# Substitutions in an antibody Fv against a SiaC family protein

The target was a SiaC family regulatory phosphoprotein domain-containing protein from Bacteroidota.

Target sequence: MELISLESTKKTPNVLLDPSGKIRIGGRSIPEDASKFYDNILNWVLDYCHTPSDSTIVDIELEYFNSGSAKFVMQILRELSELLTEGKDLKVNWYYEEGDDDILERGEYYSSILDLEINFIETD

Starting Fv, with VH and VL each numbered sequentially: VH: EVQLVQSGAEVKKPGSSVKVSCKASGGTFSDYLISWVRQAPGQGLEWMGVIIPLRGKANYAQKFQGRVTITADESTSTAYMELSSLRSEDTAVYYCARQPIPGLVGDDIPYWGQGTLVTVSS VL: NFMLTQPHSVSESPGKTVTISCTRSSGIIDPELLQWYQQRPGSAPTTVIYDGSNRPSGVPDRFSGSIDSSSNSASLTISGLKTEDEADYYCQSLDLKLIGMVFGGGTKLTVL

Predicted starting complex, target first:
């Protein structure tokens, strides 16, 4: 599988998709067409989950994201959560700025809906 | 079109329990939230609890914690709400509502059952 | 933990326009989590707006929903008022912590 690294724009986050088991999404995610941006990322995740590394680390460092992005973030986490049912190791780190209750609450929601343990990390 | 059909009206004595059913037709409960909401005469809508059938997990409003049990049977597309230790102030119309899970089901609407009147009187 | 505040009642003449507000007390209002319900006496609620501004099939285009981020509020606007629009209207959002519905107190619309 190919490593994918995307730089952020004013409307899209930075993304790292490393087949060694490192996935990162960070910054602002407010694309007008979320499917156009996220479809390739979701497809990469689906392919990764066919032959995953023994250990996968996911870092979600989103400062903002719109409802279209939220849908894809949830789908990505849902697909990665299947690694646990296959006996692989998965760690999901969800970063939020101090006082940003909306970002924290969204991560807690995903954890609850997906029955997925998420490590919540406060930043300043 | 999805329809939520609830069990019929009930008259109960204080201290007893009631169990209301809610069956979906023309749809599924998968990837949906099933909430129970009641409305006392002349009052607004009051959320009681939710079940997430995908995970079999229920959450309850603090007011009803310990008195309400919400369950679902996915094989029959039926949800249940049981309220125990009934009092006269529990007299209300009880609704089930099926909501799309935000982030999993897009471009879908909440649907409501027809309501079940529960009258608690001595 | 937040509240949704609606006016208790509104009234307007047939053919006119009314706007019903719904203000969230804390946290940012999210269109994806916001619905409007119409409830006629003796009937179950029905969805007239979902995801903040979308109309279900069968709801007239004279019903519209909007979000004002600066006031942290949603609005239901009904133009060309008809007597059959006389009903109670509820806004509803979702508490993501409990995954629980949060309702506004309801607004009685009178068409005179």

All structures were predicted, and the effect of each sequence change was inferred from the computed interface rather than measured.

## CDR-L1 and the VH loops

Design 1, VH Gly106Thr with VL Ile28Ser/Glu32Asp, was predicted to be harmless but no improvement, so the starting Fv remained the reference. In CDR-H3, VH Thr106 gained contact with target Lys71. In CDR-L1, VL Asp32 turned packing against target Ser67 into a hydrogen bond. Losses may have offset these gains: VL residue 28 no longer reached target Asp102, and VH Asp31 lost its salt bridge to target Arg78.

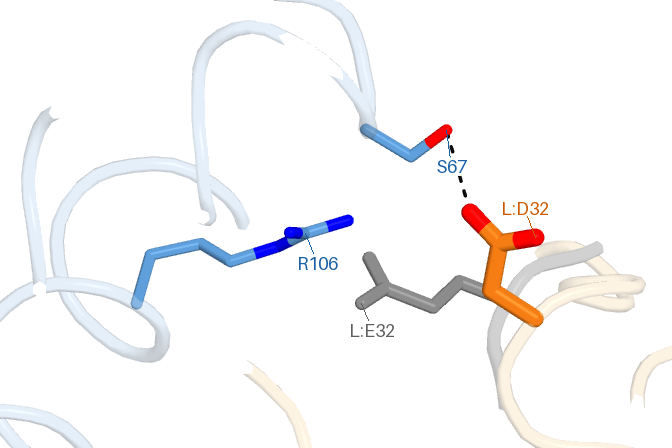
VL Glu32Asp is shown with target Ser67 and Arg106, with the old side chain gray, the new one orange and target residues blue. The close-ups each come from a single predicted structure, whose polar contacts are dashed; the description keeps to bonds found in a majority of the models.

Design 2 combined VH Ser30Arg/Gly106Ser with VL Glu32Asp and was predicted to be harmful. Neither VH position held a stable target contact before or after, and the shorter VL Asp32 only grazed target Ser67 this time. These small differences did not explain the decline.

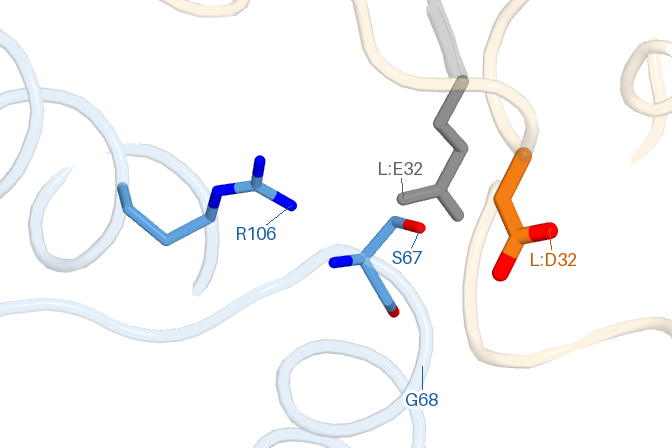
VL Glu32Asp is shown with target Ser67, Gly68 and Arg106.

For design 3, VH Asp31Tyr/Arg55Met/Leu104Val, the predicted effect was very harmful. In the reference, VH Asp31 (CDR-H1) paired with target Arg78, VH Arg55 (CDR-H2) lay against target Ile113 and Asp115, and VH Leu104 (CDR-H3) covered target Met74 and Arg78. The variant could not be placed reliably on the target, so its contacts were unknown. Removing complementary charges while shortening a hydrophobic side chain may have cost too much support.

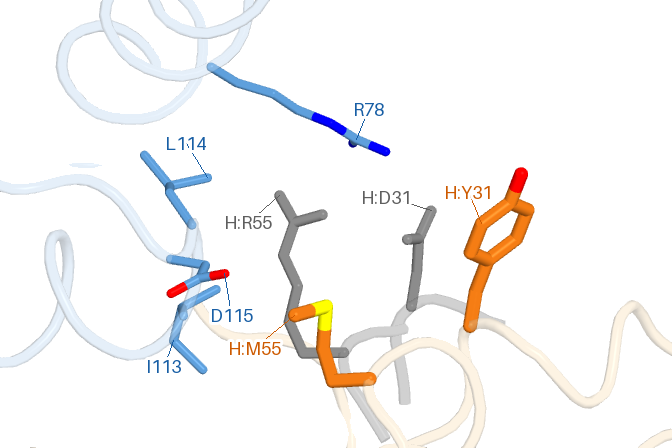
VH Asp31Tyr/Arg55Met is overlaid on the reference pose with target Arg78, Ile113, Leu114 and Asp115.

## CDR-L3 and the target's Glu105 to Asp115 stretch

Design 4, VH Pro53Leu/Val105Thr with VL Lys97Arg, was predicted to be helpful and became the reference. In CDR-L3, VL Arg97 rested against target Glu105, which lysine had only brushed, perhaps because arginine reaches farther toward the acidic side chain. Neither VH position made a lasting contact, although indirect effects could not be excluded. The salt bridge from VH Asp31 to target Arg78 disappeared, suggesting that it was dispensable.

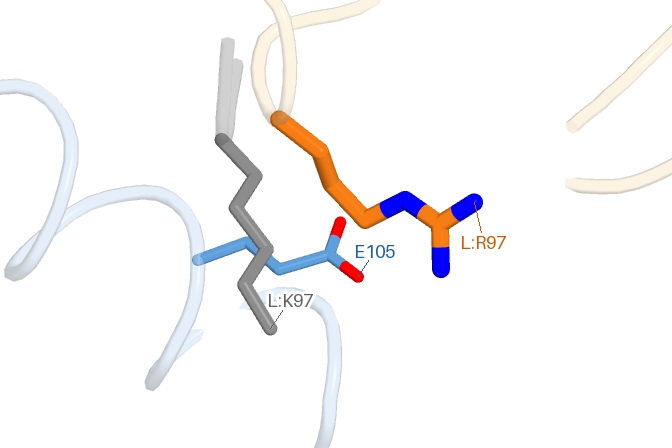
VL Lys97Arg is shown with target Glu105.

VH Arg55Met/Ile101Phe/Pro102Tyr, design 5, was predicted to be strongly harmful. In the reference, VH Arg55 hydrogen-bonded to the backbone of target Ile113 and Leu114. Methionine cannot donate such bonds and kept only packing against Leu114. The new CDR-H3 aromatics, VH Phe101 and Tyr102, still met target Ile113 and Tyr109, respectively, but the Fv shifted, possibly to accommodate their bulk.

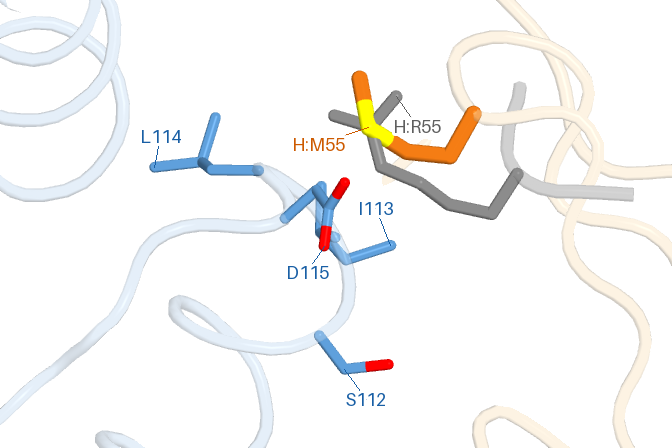
VH Arg55Met is shown with target Ser112, Ile113, Leu114 and Asp115.

Design 6 joined VH Arg55Asn/Ile101Phe to VL Glu32Tyr, with a very harmful predicted result. The shorter VH Asn55 bonded to the target backbone at Ser112 instead of Ile113 and Leu114. VH Phe101 stayed against target Ile113, but the neighbouring VH Pro102 lost its backbone hydrogen bond to target Tyr109. VL Tyr32 exchanged packing against target Ser67 for glancing contact with Ser67 and Lys71. Any of these changes could have contributed.

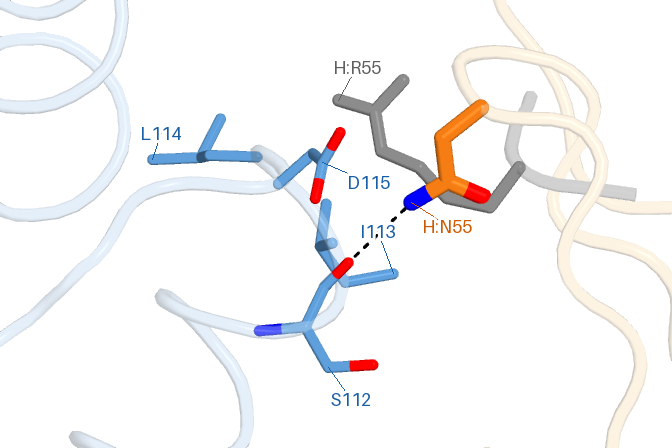
VH Arg55Asn is shown with target Ser112, Ile113, Leu114 and Asp115.

## The VL loops around target Asp102 and Arg106

Design 7, VH Ser30Arg with VL Glu32Arg/Arg97Lys, was predicted to be harmful. VL Arg32 left target Ser67 and brought a probably repulsive charge near target Arg106, which also lost contact with VL Leu96. VL Lys97 gave up the packing against target Glu105. VH Arg30 remained unengaged, while VH Arg55 lost its bond to the backbone of target Ile113.

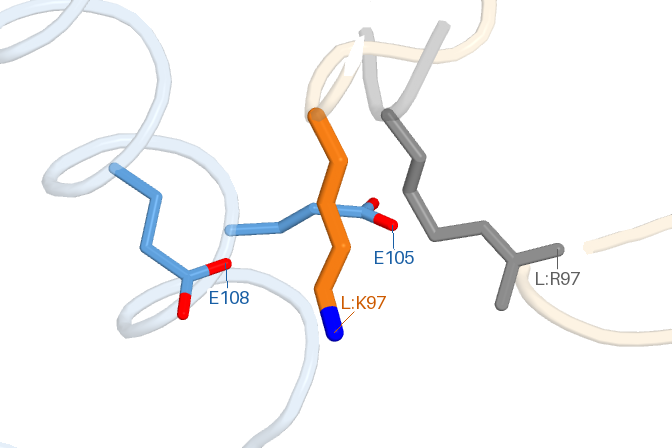
VL Arg97Lys is shown with target Glu105 and Glu108.

In design 8, VL Ile28Ser/Glu32Asp/Leu33Pro was predicted to be helpful, and all three substitutions entered the reference. VL Ser28 hydrogen-bonded to target Tyr64, which isoleucine had scarcely reached, and made a backbone hydrogen bond to target Asp102. VL Asp32 took over the salt bridge to target Arg106 from VL Asp30, which now bonded to Tyr64. VH Leu104 gained target Leu114 and VH Asp108 paired with target Lys71, while VH Pro102 left target Tyr109. VL Pro33 only skimmed target Ser67, but may have shaped the loop, since the other two substitutions had brought no gain in design 1.

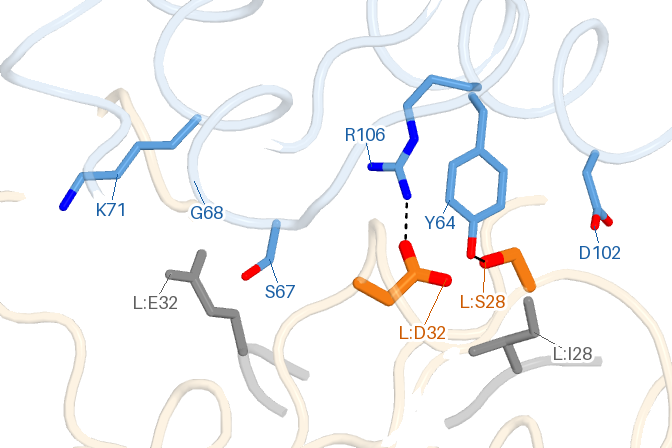
VL Ile28Ser/Glu32Asp is shown with target Tyr64, Ser67, Lys71, Asp102 and Arg106.

Design 9, VL Gly27Leu/Leu94Phe/Arg97Lys, was predicted to be neutral and was not retained. VL Leu27 added packing against target Asp101 and Asp102, perhaps balancing the loss of target Tyr109 contact at VL position 94. VL Lys97 stayed against target Glu105, so arginine did not appear essential in this setting.

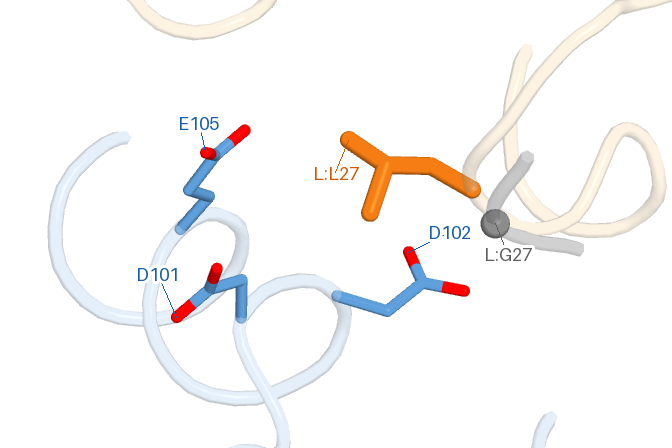
VL Gly27Leu is shown with target Asp101, Asp102 and Glu105.

## CDR-H3 and the neighbouring VL loops

The prediction for design 10, VH Gly103Arg with VL Asp51Ser/Arg97Tyr, was severely harmful. VH Arg103, like the glycine, made only faint contacts around target Lys71 and Met74, and its bulk may have driven the accompanying change in pose. VL Ser51 (CDR-L2) lost the hydrogen bond to target Ser67, and VL Tyr97 left target Glu105. VH Ile52 reached target Ile113, but the contacts that VH Leu104, VH Asp108 and VL Asp30 had gained in design 8 were lost.

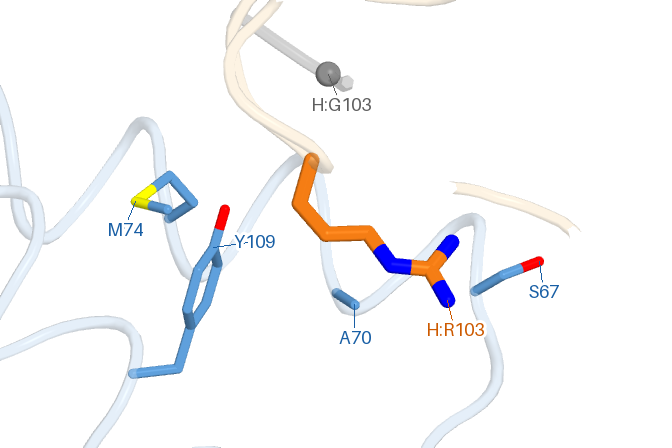
VH Gly103Arg is shown with target Ser67, Ala70, Met74 and Tyr109, with the reference Fv overlaid on the variant's pose.

Design 11, VH Leu33Ile/Pro102Asp with VL Asp32Arg, was predicted to be harmful. VL Arg32 traded the salt bridge to target Arg106 for bridges to target Asp102 and Glu105. VH Asp102 lay against target Lys71 as proline had, and VH Ile33 just reached target Ile113. The new charge pairs may not have compensated for VH Leu104 leaving target Leu114 and VL Asp30 losing its bond to target Tyr64.

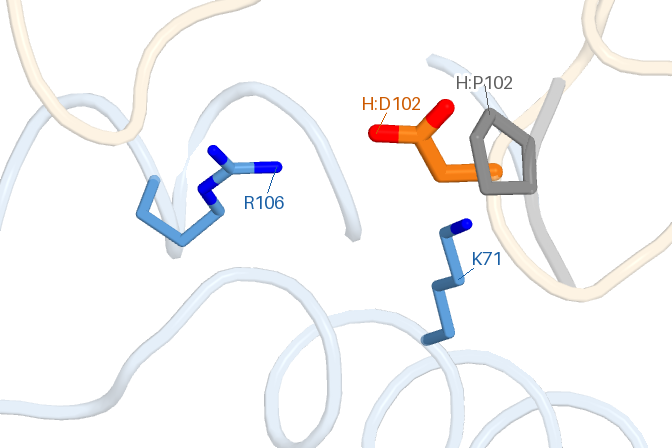
VH Pro102Asp is shown with target Lys71 and Arg106.

VH Asp108Tyr with VL Asp30Asn/Leu96Arg, design 12, was predicted to be highly harmful. VH Tyr108 reduced the salt bridge with target Lys71 to packing, and VL Asn30 lost the hydrogen bonds to target Tyr64 and Ser67. VL Arg96 kept leucine's packing against target Glu105, Arg106 and Tyr109 and paired with target Asp102, but placed its charge close to Arg106. This patch of mixed charge may suit a neutral side chain better.

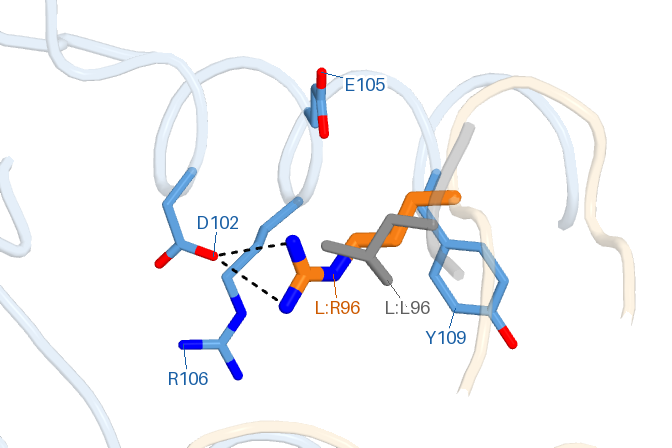
VL Leu96Arg is shown with target Asp102, Glu105, Arg106 and Tyr109.

## CDR-L1 near target Tyr64 and Ser67

Design 13, VH Ile109Val with VL Ser28Ile/Asp32Glu, was predicted to be harmless, leaving the reference unchanged. VL Ile28 lost serine's hydrogen bonds, and VL Glu32 returned from target Arg106 to target Ser67. VH position 109 had no stable contact either way. That these losses cost so little suggested, without proving, that the retained VL Pro33 had mattered in design 8.

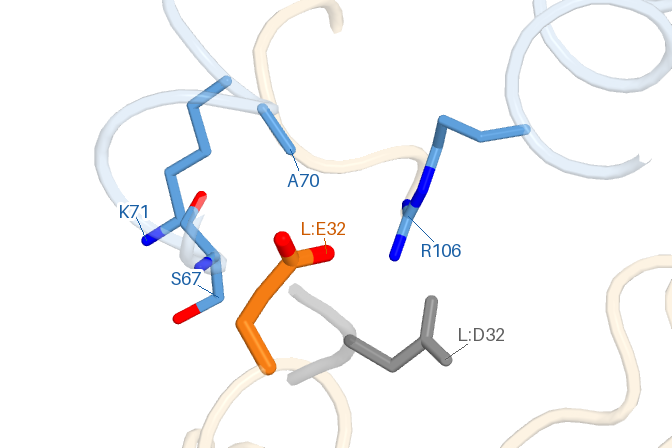
VL Asp32Glu is shown with target Ser67, Ala70, Lys71 and Arg106.

Design 14, VH Asp31Asn/Gly106Thr with VL Pro31Ser, was predicted to be helpful and became the reference. Neither VH position engaged the target steadily before or after. VL Ser31 kept proline's backbone hydrogen bond to target Arg106 but lost packing against target Phe65. VH Asp108 also lost its salt bridge to target Lys71, and VL Asp30 its bond to target Tyr64. The contacts did not account for the gain.

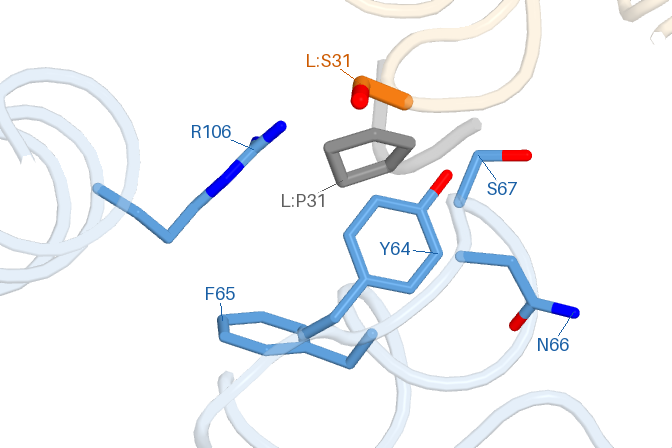
VL Pro31Ser is shown with target Tyr64, Phe65, Asn66, Ser67 and Arg106.

## The interface as a whole

Design 14 was the best overall, predicted to be far better than the starting Fv and modelled with a confident interface. It carried VH Asp31Asn/Pro53Leu/Val105Thr/Gly106Thr and VL Ile28Ser/Pro31Ser/Glu32Asp/Leu33Pro/Lys97Arg.

Final Fv: VH: EVQLVQSGAEVKKPGSSVKVSCKASGGTFSNYLISWVRQAPGQGLEWMGVIILLRGKANYAQKFQGRVTITADESTSTAYMELSSLRSEDTAVYYCARQPIPGLTTDDIPYWGQGTLVTVSS VL: NFMLTQPHSVSESPGKTVTISCTRSSGSIDSDPLQWYQQRPGSAPTTVIYDGSNRPSGVPDRFSGSIDSSSNSASLTISGLKTEDEADYYCQSLDLRLIGMVFGGGTKLTVL

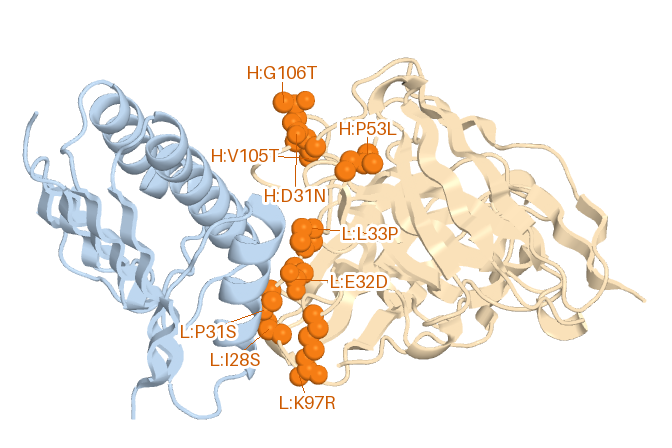
The final complex is shown with the target pale blue, the Fv pale orange and side chains that differ from the start as orange spheres.

The predictions favored aliphatic side chains against the target's helices: VH Ile101 on Ile113, VH Leu104 on Met74, Arg78 and Leu114, and VL Leu94, Leu96 and Ile99 around Tyr109. Complementary charges accompanied them, with VH Arg55 at target Asp115, VL Arg97 at target Glu105 and VL Asp32 at target Arg106, although VL Lys97 and Glu32 could be tolerated. In CDR-L1, the favored design combined Pro33 with small polar residues bonding to target Tyr64, Ser67 and Arg106.

Because substitutions came in groups, individual liabilities remained inferences. The predictions disfavored designs that replaced VH Arg55, put bulky residues at VH positions 101 to 103, placed tyrosine at VL position 32, or introduced arginine at VL position 32 or 96, even where it formed a new salt bridge.